Scientist: The target is the Tol-pal system-associated acyl-CoA thioesterase from Gammaproteobacteria, possibly one domain of it. Its sequence is: MEQKIDTFELPIRVYYEDTDAGGIVYHSTYLNFMERARTEWLMAKGVNLNTHAATANEMFVVRKLEIEYLQPAYLCDDLVVRSSIIKRSRTRALFEQIIMRNDEVLTKGIVEIVALDVESRRPKALPKFF
The binder is a nanobody, and the starting design is: QVQLVESGGGLVQAGGSLRLSCAASGRSFSSYVFAWFRQAPGKEREFVAAVLRSGSTNYADSVKGRFTISRDNAKNTVFLQMNSLKPEDTAVYYCAASRGGVLVGNEDSYDYWGQGTQVTVSS

The two are predicted to dock like this:
């Protein structure tokens, strides 16, 4: 078991657009919060998302996602998405993404990312910053 | 924004213990990730430990098991308990904070820094 110093934490505020009429976050919106965190993680690693596909001939896609909803989030909640890589191979990385309110875990995700060659659309080696 | 002031540094013999404090002034202490970094003479500044908004902690391999980071949200203070100190731990220790997205071990993720406190471990 290892604590990862490459752990990434992103704060997120729940807005009206994230919730139903009762002020509860839609189940699909948690996936969007996780995607924002992965996007911010890439930018923190130095990736320019506007140009990366063209300059590196690679793009990152979700191949598989498993999600567990434990507790709801509410309008105006301050959440954090904690992201870390728990497993990697040459072409794939497995993100563990935990959405929390304070010390309470609300949602857990296991997200499998694949690097693709932009031209061929086939899997390619992940860059070393993964 | 937050201002950070470290204290508790000093001279200690190898094998000894020291507790650093980082007093944070400003609003929204609980919304920050805090970390300690250190810089020895002639070396690059390196990550030591972080405490996340949830209270979860991360440590550099070189200090794991010997150092403990904690935060006291009521006192707006971050601590670094350093046990089993070695001469290699001699450095200026900096408290750092970020309110945004944070790659925990990456100093570029931290926007606010203290002025540092010297820790010297004699053999």
């Amino acid at each position: 078991m290892e604590q990862k110093i490459d752990t990434f934490e992103l704060p997120i505020r729940v807005y009206y657009e994230d919730t139903d009429a009762g002020g509860i976050v839609y189940h699909s919106t948690y996936l969007n919060f996780m995607e924002r965190a992965r996007t911010e993680w890439l930018m923190a690693k130095g990736v320019n998302l506007n140009t990366h596909a063209a300059t590196a001939n690679e793009m990152f896609v979700v191949r598989k996602l498993e999600i567990e909803y434990l507790q709801p989030a509410y309008l105006c909640d301050d959440l954090v998405v904690r992201s870390s890589i728990i497993k990697r191979s040459r072409t794939r990385a497995l993100f563990e993404q935990i959405i929390m309110r304070n010390d309470e875990v609300l949602t857990k995700g296991i997200v499998e990312i694949v690097a693709l060659d932009v031209e061929s659309r086939r899997p390619k080696a992940l860059p070393k910053f993964f | 924004q937050v201002q950070l002031v470290e204290s508790g540094g000093g001279l200690v013999q190898a094998g000894g213990s020291l507790r650093l404090s980082c007093a944070a002034s400003g609003r929204s202490f609980s919304s920050y990730v805090f970390a300690w970094f250190r810089q020895a003479p002639g070396k690059e500044r390196e990550f030591v430990a972080a405490v996340l908004r949830s209270g979860s902690t991360n440590y550099a391999d070189s200090v794991k098991g010997r150092f403990t980071i904690s935060r006291d949200n009521a006192k707006n203070t971050v601590f670094l308990q350093m046990n089993s100190l070695k001469p290699e731990d001699t450095a200026v220790y900096y408290c750092a904070a970020s309110r945004g997205g944070v790659l925990v071990g990456n100093e570029d993720s931290y926007d606010y820094w203290g002025q540092g406190t010297q820790v010297t471990v004699s053999s």
How does it sit?

Colleague: On the target's N-terminal stretch, mainly residues 1 to 11, with Lys45, Arg82 and Met100 nearby. Numbering simply runs along each chain, not by an antibody scheme. In CDR3, the backbones of binder Val102, Val104 and Gly105 pair with target Glu9, Thr7 and Ile5, while Leu103 packs against Asp6, Phe8 and Lys45. In CDR2, Arg53 forms a salt bridge with Glu9. All of this is computed, not measured: each mutation is judged by how a structure predictor rates the interface with and without it.

Scientist: Take the double mutant L52V, S56N, both in CDR2. Leu52 packs on target Glu9 and Arg82, and Ser56 hydrogen-bonds to Arg82.

Colleague: The pair is predicted to be deleterious. Val52 keeps Glu9 but loses Arg82, and Asn56 hardly reaches Arg82. Valine's smaller side chain probably explains part of the lost packing. The template stays as it was.

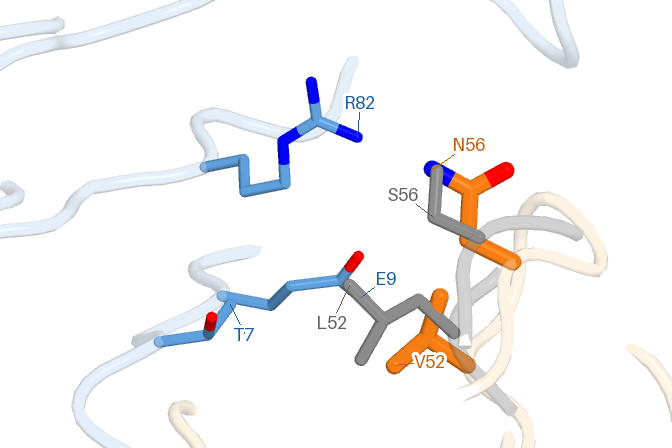
L52V and S56N, with the old side chains in gray, the new ones in orange and target residues Thr7, Glu9 and Arg82 in blue. Throughout, dashed lines are the polar contacts of just the one model drawn; the text goes by what most predictions agree on, which may be fewer bonds.

Scientist: Next, R53H in CDR2 with V104K in CDR3. Arg53 has its salt bridge to target Glu9 and packs on Pro11 and Val80; Val104 pairs with Thr7 through its backbone and packs on it.

Colleague: Strongly deleterious, by prediction. The model can't place this mutant with confidence, so there are no new contacts to read. Lysine probably suits position 104 poorly, since it puts a charge where a nonpolar side chain packed. The template is unchanged.

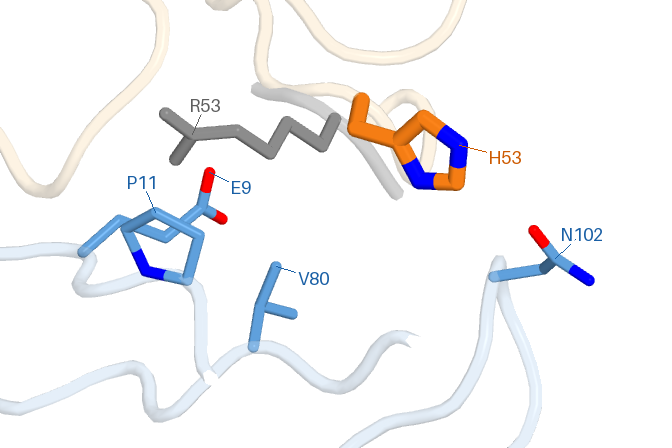
R53H laid onto the earlier design's pose, with target residues Glu9, Pro11, Val80 and Asn102.

Scientist: N58E and V104I? Asn58, in CDR2, hydrogen-bonds to the backbone of target Lys4, and Val104 is as before.

Colleague: This mutant is predicted to be beneficial, so both mutations enter the template. Ile104 keeps its pairing with Thr7 and now packs on Ile5 too, which its larger nonpolar side chain may explain. Glu58 loses the Lys4 bond and only grazes Thr7, and Gly105 loses its pairing with Ile5. The two effects aren't separated.

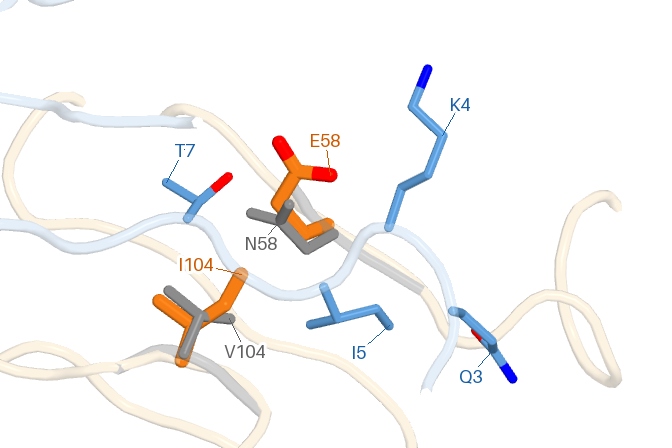
V104I and N58E, with target residues Gln3, Lys4, Ile5 and Thr7.

Scientist: Then R53K with V102F. Arg53 still bridges to target Glu9, and Val102, in CDR3, pairs with Glu9 backbone to backbone.

Colleague: It is predicted to be strongly deleterious, and again no pose is reliable. Lysine keeps the positive charge, so charge alone doesn't account for the result; phenylalanine's bulk at 102 may contribute. Neither mutation is carried forward.

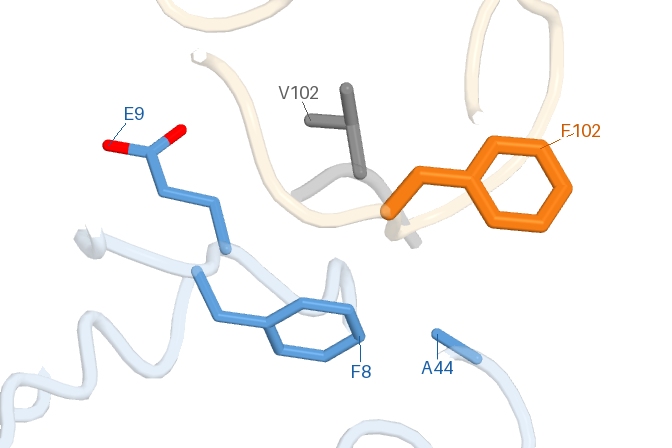
V102F, with target residues Phe8, Glu9 and Ala44.

Scientist: S54Q in CDR2 and G101L in CDR3? Ser54 packs on target Met100, while Gly101 lies close to residues 8 to 11 without firm contact.

Colleague: Deleterious, according to the predictions. Gln54 reaches Val80, Met100 and Asn102, and Leu101 packs on Leu10 and Glu40. Yet Arg53 loses its backbone bond to Glu9 and its packing on Glu9 and Val80. The bulkier side chains may disturb Arg53, a cost the added contacts don't repay. The template stands.

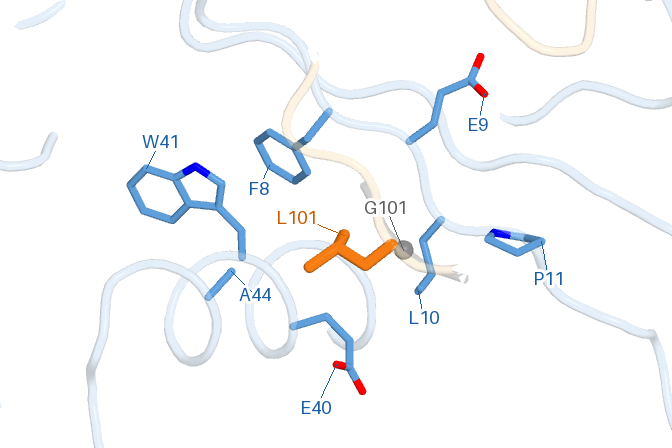
G101L, with target residues Phe8, Glu9, Leu10, Pro11, Glu40, Trp41 and Ala44.

Scientist: Now G100Q and V102I, both in CDR3. Gly100 sits near target Glu9 and Pro11, and Val102 pairs with Glu9.

Colleague: The pair is predicted to be strongly deleterious, with no dependable placement for either residue. Both replacements are larger, so crowding is possible, but the contacts can't confirm it. The template doesn't change.

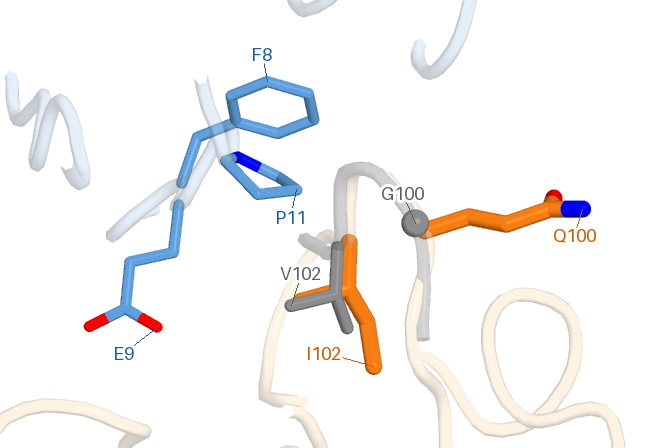
V102I and G100Q, with target residues Phe8, Glu9 and Pro11.

Scientist: What about R53I with I104V? Arg53 holds target Glu9, Pro11 and Val80; Ile104 packs on Ile5 and Thr7.

Colleague: Strongly deleterious is the prediction. Ile53 keeps a backbone bond to Glu9 but loses the salt bridge and the packing, as expected for an uncharged side chain. Val104 shows the same contacts as isoleucine. Val102 also loses its pairing with Glu9, so the damage spreads, and the template is kept.

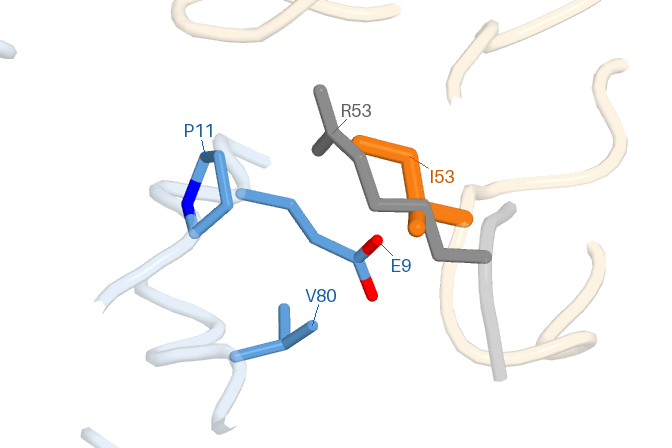
R53I, with target residues Glu9, Pro11 and Val80.

Scientist: E58V in CDR2 and S98V in CDR3? Glu58 only grazes target Thr7, and Ser98 has no steady contact with the target.

Colleague: Together they are predicted to be beneficial, and both join the template. Val58 packs on Gln3 and Ile5, a plausible gain for a nonpolar side chain beside an isoleucine. Val98 still touches nothing on the target, so its share is unknown. Nearby, Leu52 gains Gln3, and Ser54 swaps Met100 for Arg82 and Asp103. Arg53 gives up its backbone bond to and packing on Glu9, but keeps the salt bridge.

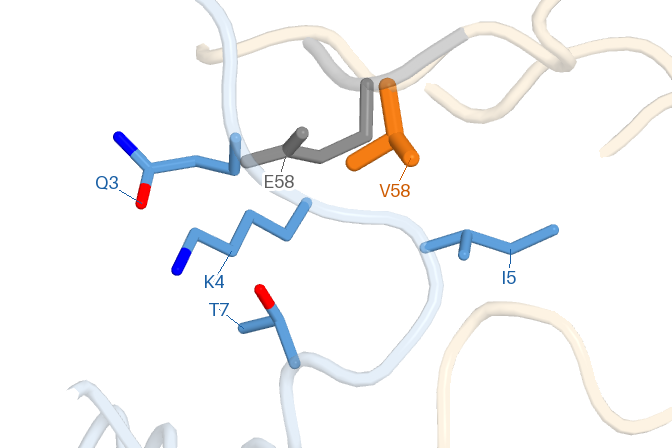
E58V, with target residues Gln3, Lys4, Ile5 and Thr7.

Scientist: On that template, T57N in CDR2 with N106Y in CDR3. Thr57 pairs through its backbone with target Met1 and Gln3, and Asn106 sits near Ala44.

Colleague: The mutant is predicted to be deleterious. Tyr106 packs on Lys4 and Asp6 and hydrogen-bonds to Lys45, but Asn57 loses both backbone pairings, and Val58 lets go of Gln3. The new tyrosine contacts probably don't make up for that. Neither mutation is kept.

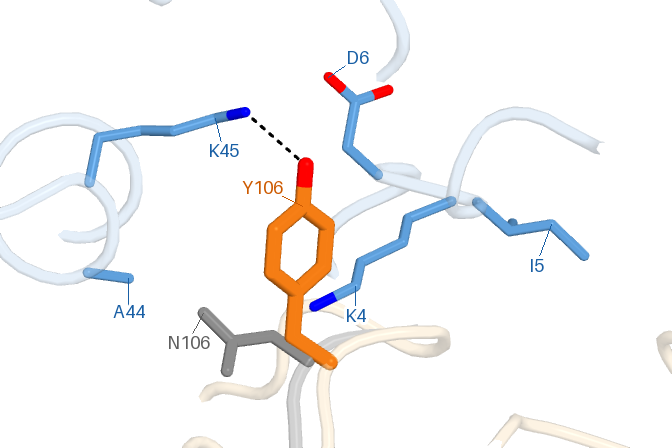
N106Y, with target residues Lys4, Ile5, Asp6, Ala44 and Lys45.

Scientist: L103R and I104L, side by side in CDR3? Leu103 packs on target Asp6, Phe8 and Lys45, and Ile104 pairs with and packs on Thr7.

Colleague: Predictions call this strongly deleterious. Leu104 keeps the listed contacts. Arg103 loses Asp6 and sits close to Lys45, where two positive charges likely repel. The template remains.

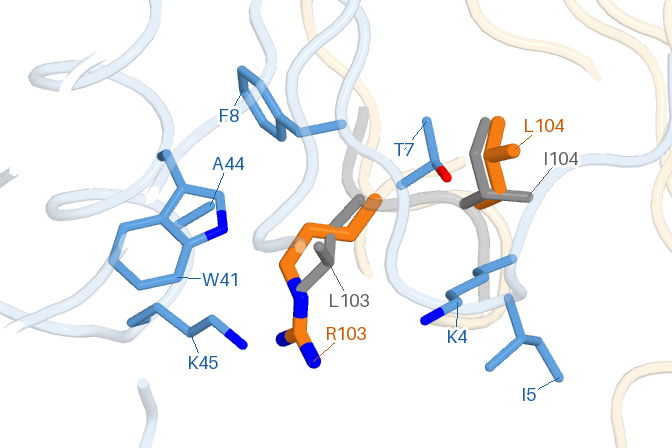
L103R and I104L, with target residues Lys4, Ile5, Thr7, Phe8, Trp41, Ala44 and Lys45.

Scientist: S54N with T57K, both in CDR2. Ser54 hydrogen-bonds to target Arg82 and packs on Asp103; Thr57 pairs with Met1 and Gln3.

Colleague: This one is predicted to be neutral. Asn54 bonds to both Arg82 and Asp103 and packs on Asn102, so a polar side chain still fits. Lys57 keeps both backbone pairings. With no clear gain, the template stays put.

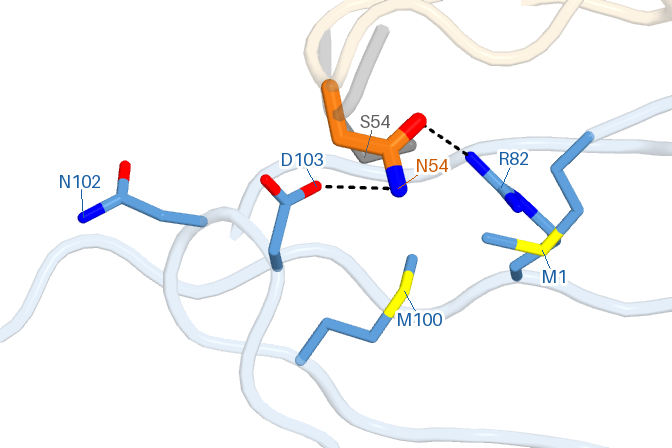
S54N, with target residues Met1, Arg82, Met100, Asn102 and Asp103.

Scientist: V33A in CDR1 and I104D in CDR3? Val33 lies near target Glu9 without firm contact, and Ile104 is on Thr7.

Colleague: Strongly deleterious, the model predicts, and it finds no trustworthy pose. Aspartate puts a negative charge where a nonpolar side chain packed, a likely problem, though V33A isn't tested apart from it. Both are dropped.

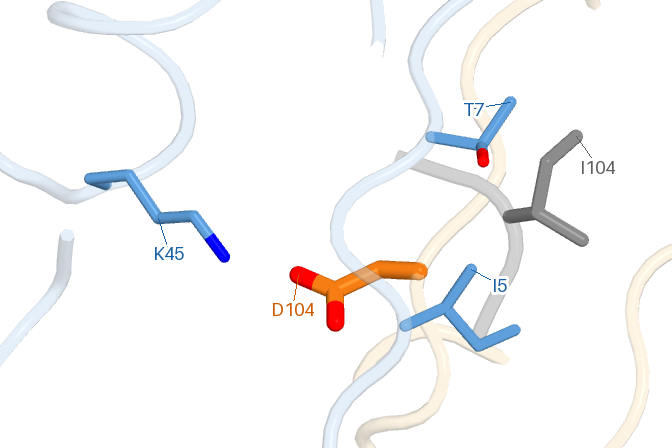
I104D, with target residues Ile5, Thr7 and Lys45.

Scientist: L52F in CDR2 with G105L in CDR3. Leu52 packs on target Gln3 and Glu9, and Gly105 pairs with Ile5.

Colleague: The prediction is strongly deleterious. Phe52 packs on Thr7, Glu9 and Arg82, but Ser54 loses its bond to Arg82. Leu105 packs on Lys4 and no longer pairs with Ile5. A side chain at 105 may not suit that pairing. The template holds.

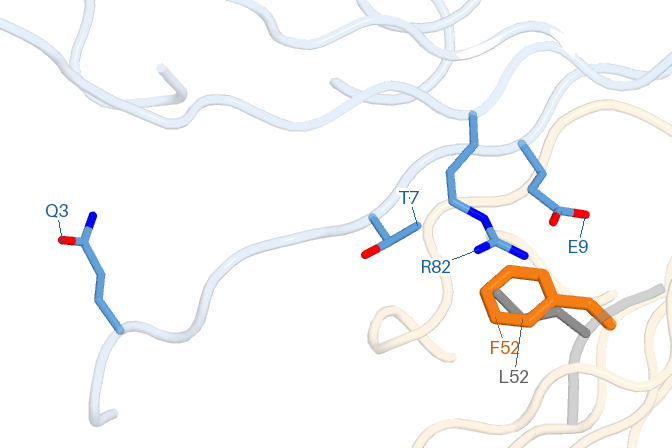
L52F, with target residues Gln3, Thr7, Glu9 and Arg82.

Scientist: Y59H in CDR2 and L103F in CDR3? Tyr59 packs on target Glu2; Leu103 covers Asp6, Phe8 and Lys45.

Colleague: That mutant is predicted to be deleterious. His59 hydrogen-bonds to Glu2, and Phe103 gains Trp41 and Ala44 but loses Asp6. Elsewhere, Ser56 loses Arg82, and framework Lys64 loses its salt bridge to Glu2. The contacts don't show which mutation matters more, and the template is kept.

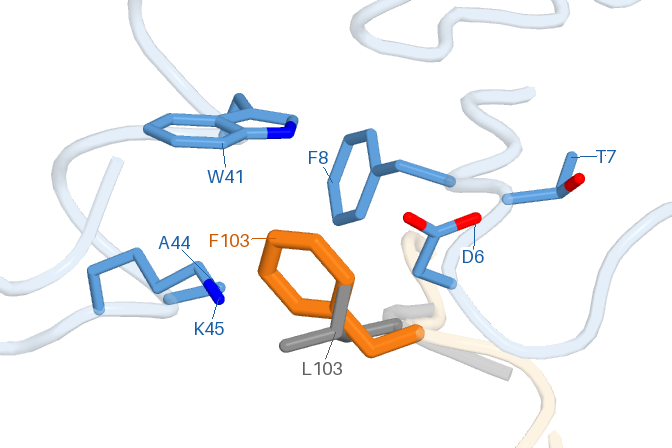
L103F, with target residues Asp6, Thr7, Phe8, Trp41, Ala44 and Lys45.

Scientist: S56K and L103N. Ser56, in CDR2, hydrogen-bonds to target Arg82 and to the backbone of Met1; Leu103 is as before.

Colleague: Here the pair is predicted to be strongly deleterious. Lys56 loses both bonds and lies against Arg82, like charge to like. Asn103, smaller and polar, keeps only Phe8. Either change could plausibly hurt, and the template is unaltered.

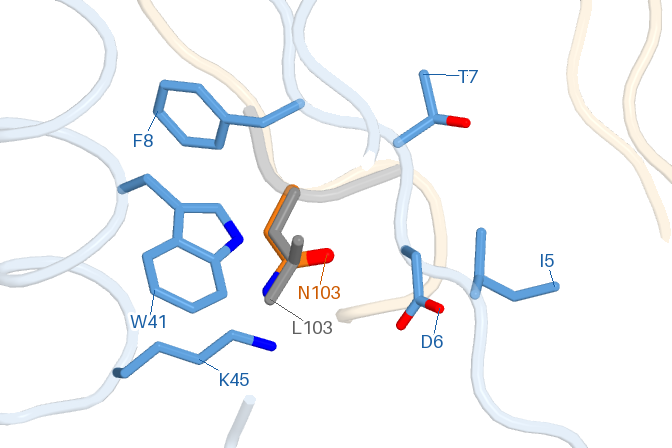
L103N, with target residues Ile5, Asp6, Thr7, Phe8, Trp41 and Lys45.

Scientist: S54T with V58I, both in CDR2? Ser54 touches target Arg82 and Asp103, and Val58 packs on Gln3 and Ile5.

Colleague: Deleterious, by prediction. Thr54 keeps its Arg82 bond and packs on Met100 and Asn102. Ile58 trades Gln3 for Lys4, and Thr57 loses its pairing with Met1 and Gln3. The added bulk may shift this strand, but the pair doesn't say which residue does it. Neither is adopted.

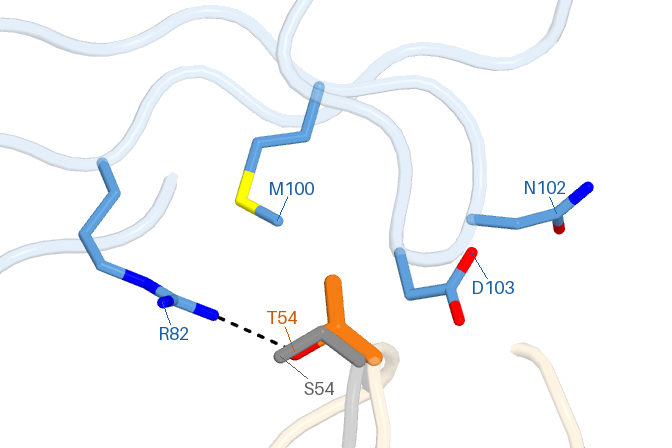
S54T, with target residues Arg82, Met100, Asn102 and Asp103.

Scientist: G101S and G105R in CDR3. Gly101 sits near target residues 8 to 11, and Gly105 pairs with Ile5.

Colleague: They are predicted to be strongly deleterious together. Ser101 packs on Phe8. Arg105 finds Asp6 but loses the Ile5 pairing, and framework Phe47 loses Ile5 as well. Arginine's size probably disturbs this tight spot. The template stays.

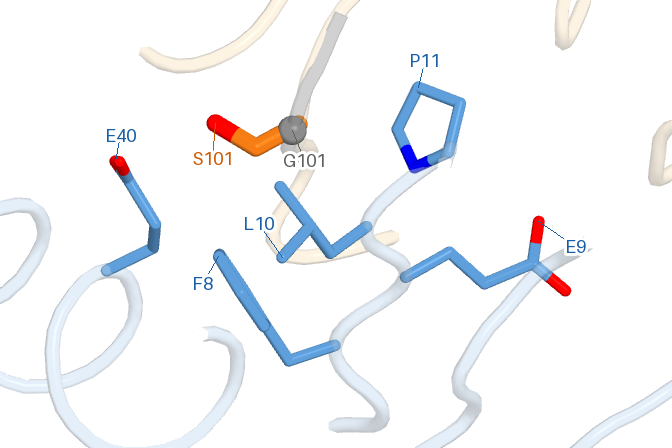
G101S, with target residues Phe8, Glu9, Leu10, Pro11 and Glu40.

Scientist: And G100M with V102N, again in CDR3? Gly100 is near target Glu9 and Pro11, and Val102 pairs with Glu9.

Colleague: Strongly deleterious, the predictions say. Yet Asn102 keeps its pairing and Met100 stays just as near, so the listed contacts don't explain the drop. The template is unchanged.

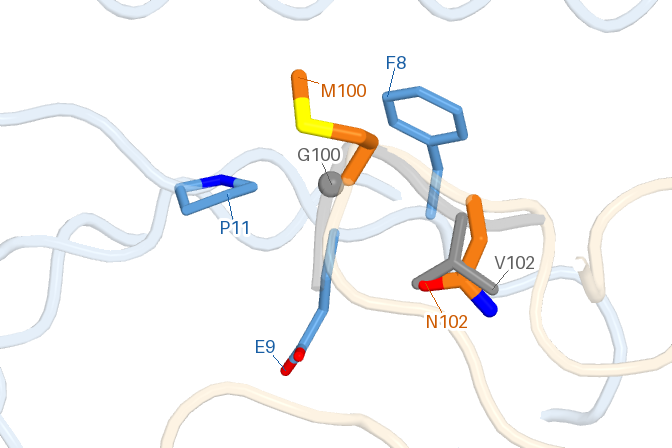
V102N and G100M, with target residues Phe8, Glu9 and Pro11.

Scientist: So which design comes out best?

Colleague: The template from E58V, S98V. Against the start it carries N58V, S98V and V104I, and it is predicted to be strongly beneficial overall, with a confident interface. Whether it really binds is unknown. Its sequence is: QVQLVESGGGLVQAGGSLRLSCAASGRSFSSYVFAWFRQAPGKEREFVAAVLRSGSTVYADSVKGRFTISRDNAKNTVFLQMNSLKPEDTAVYYCAAVRGGVLIGNEDSYDYWGQGTQVTVSS

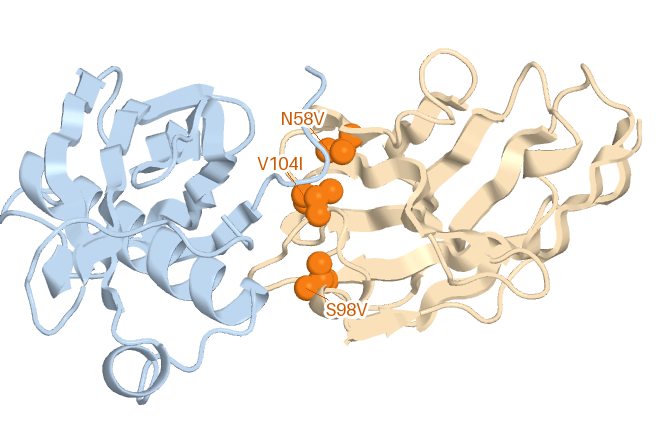
The whole final complex, with the target in pale blue, the binder in pale orange and the side chains that differ from the start as orange spheres.

Scientist: What does this target want from a binder?

Colleague: The predictions favor a CDR3 backbone that pairs with target residues 5 to 9, flanked by well-fitted side chains. Most mutations came in pairs, so these lessons are tentative.

In CDR3, they favor leucine at 103, against Phe8 and the Lys45 side chain; every mutant with arginine, asparagine or phenylalanine there does worse. At 104 they favor isoleucine, while charged residues appear only in strongly deleterious pairs. Val102 is best left alone, as are the glycines at 100, 101 and 105, though position 100 was changed only together with 102.

In CDR2, arginine at 53 looks important for Glu9: histidine, lysine and isoleucine all sit in strongly deleterious pairs. Leucine at 52 does better than the pairs with valine or phenylalanine. Small polar residues suit 54 and 56 near Arg82, with serine or asparagine acceptable at 54 but only serine favored at 56. Valine at 58 gives nonpolar contact with Ile5. Position 57 works through its backbone, so lysine is tolerated when that pairing survives.

What to avoid is positive charge facing Lys45 or Arg82, bulk at the CDR3 glycines, and new contacts bought by breaking the backbone pairing.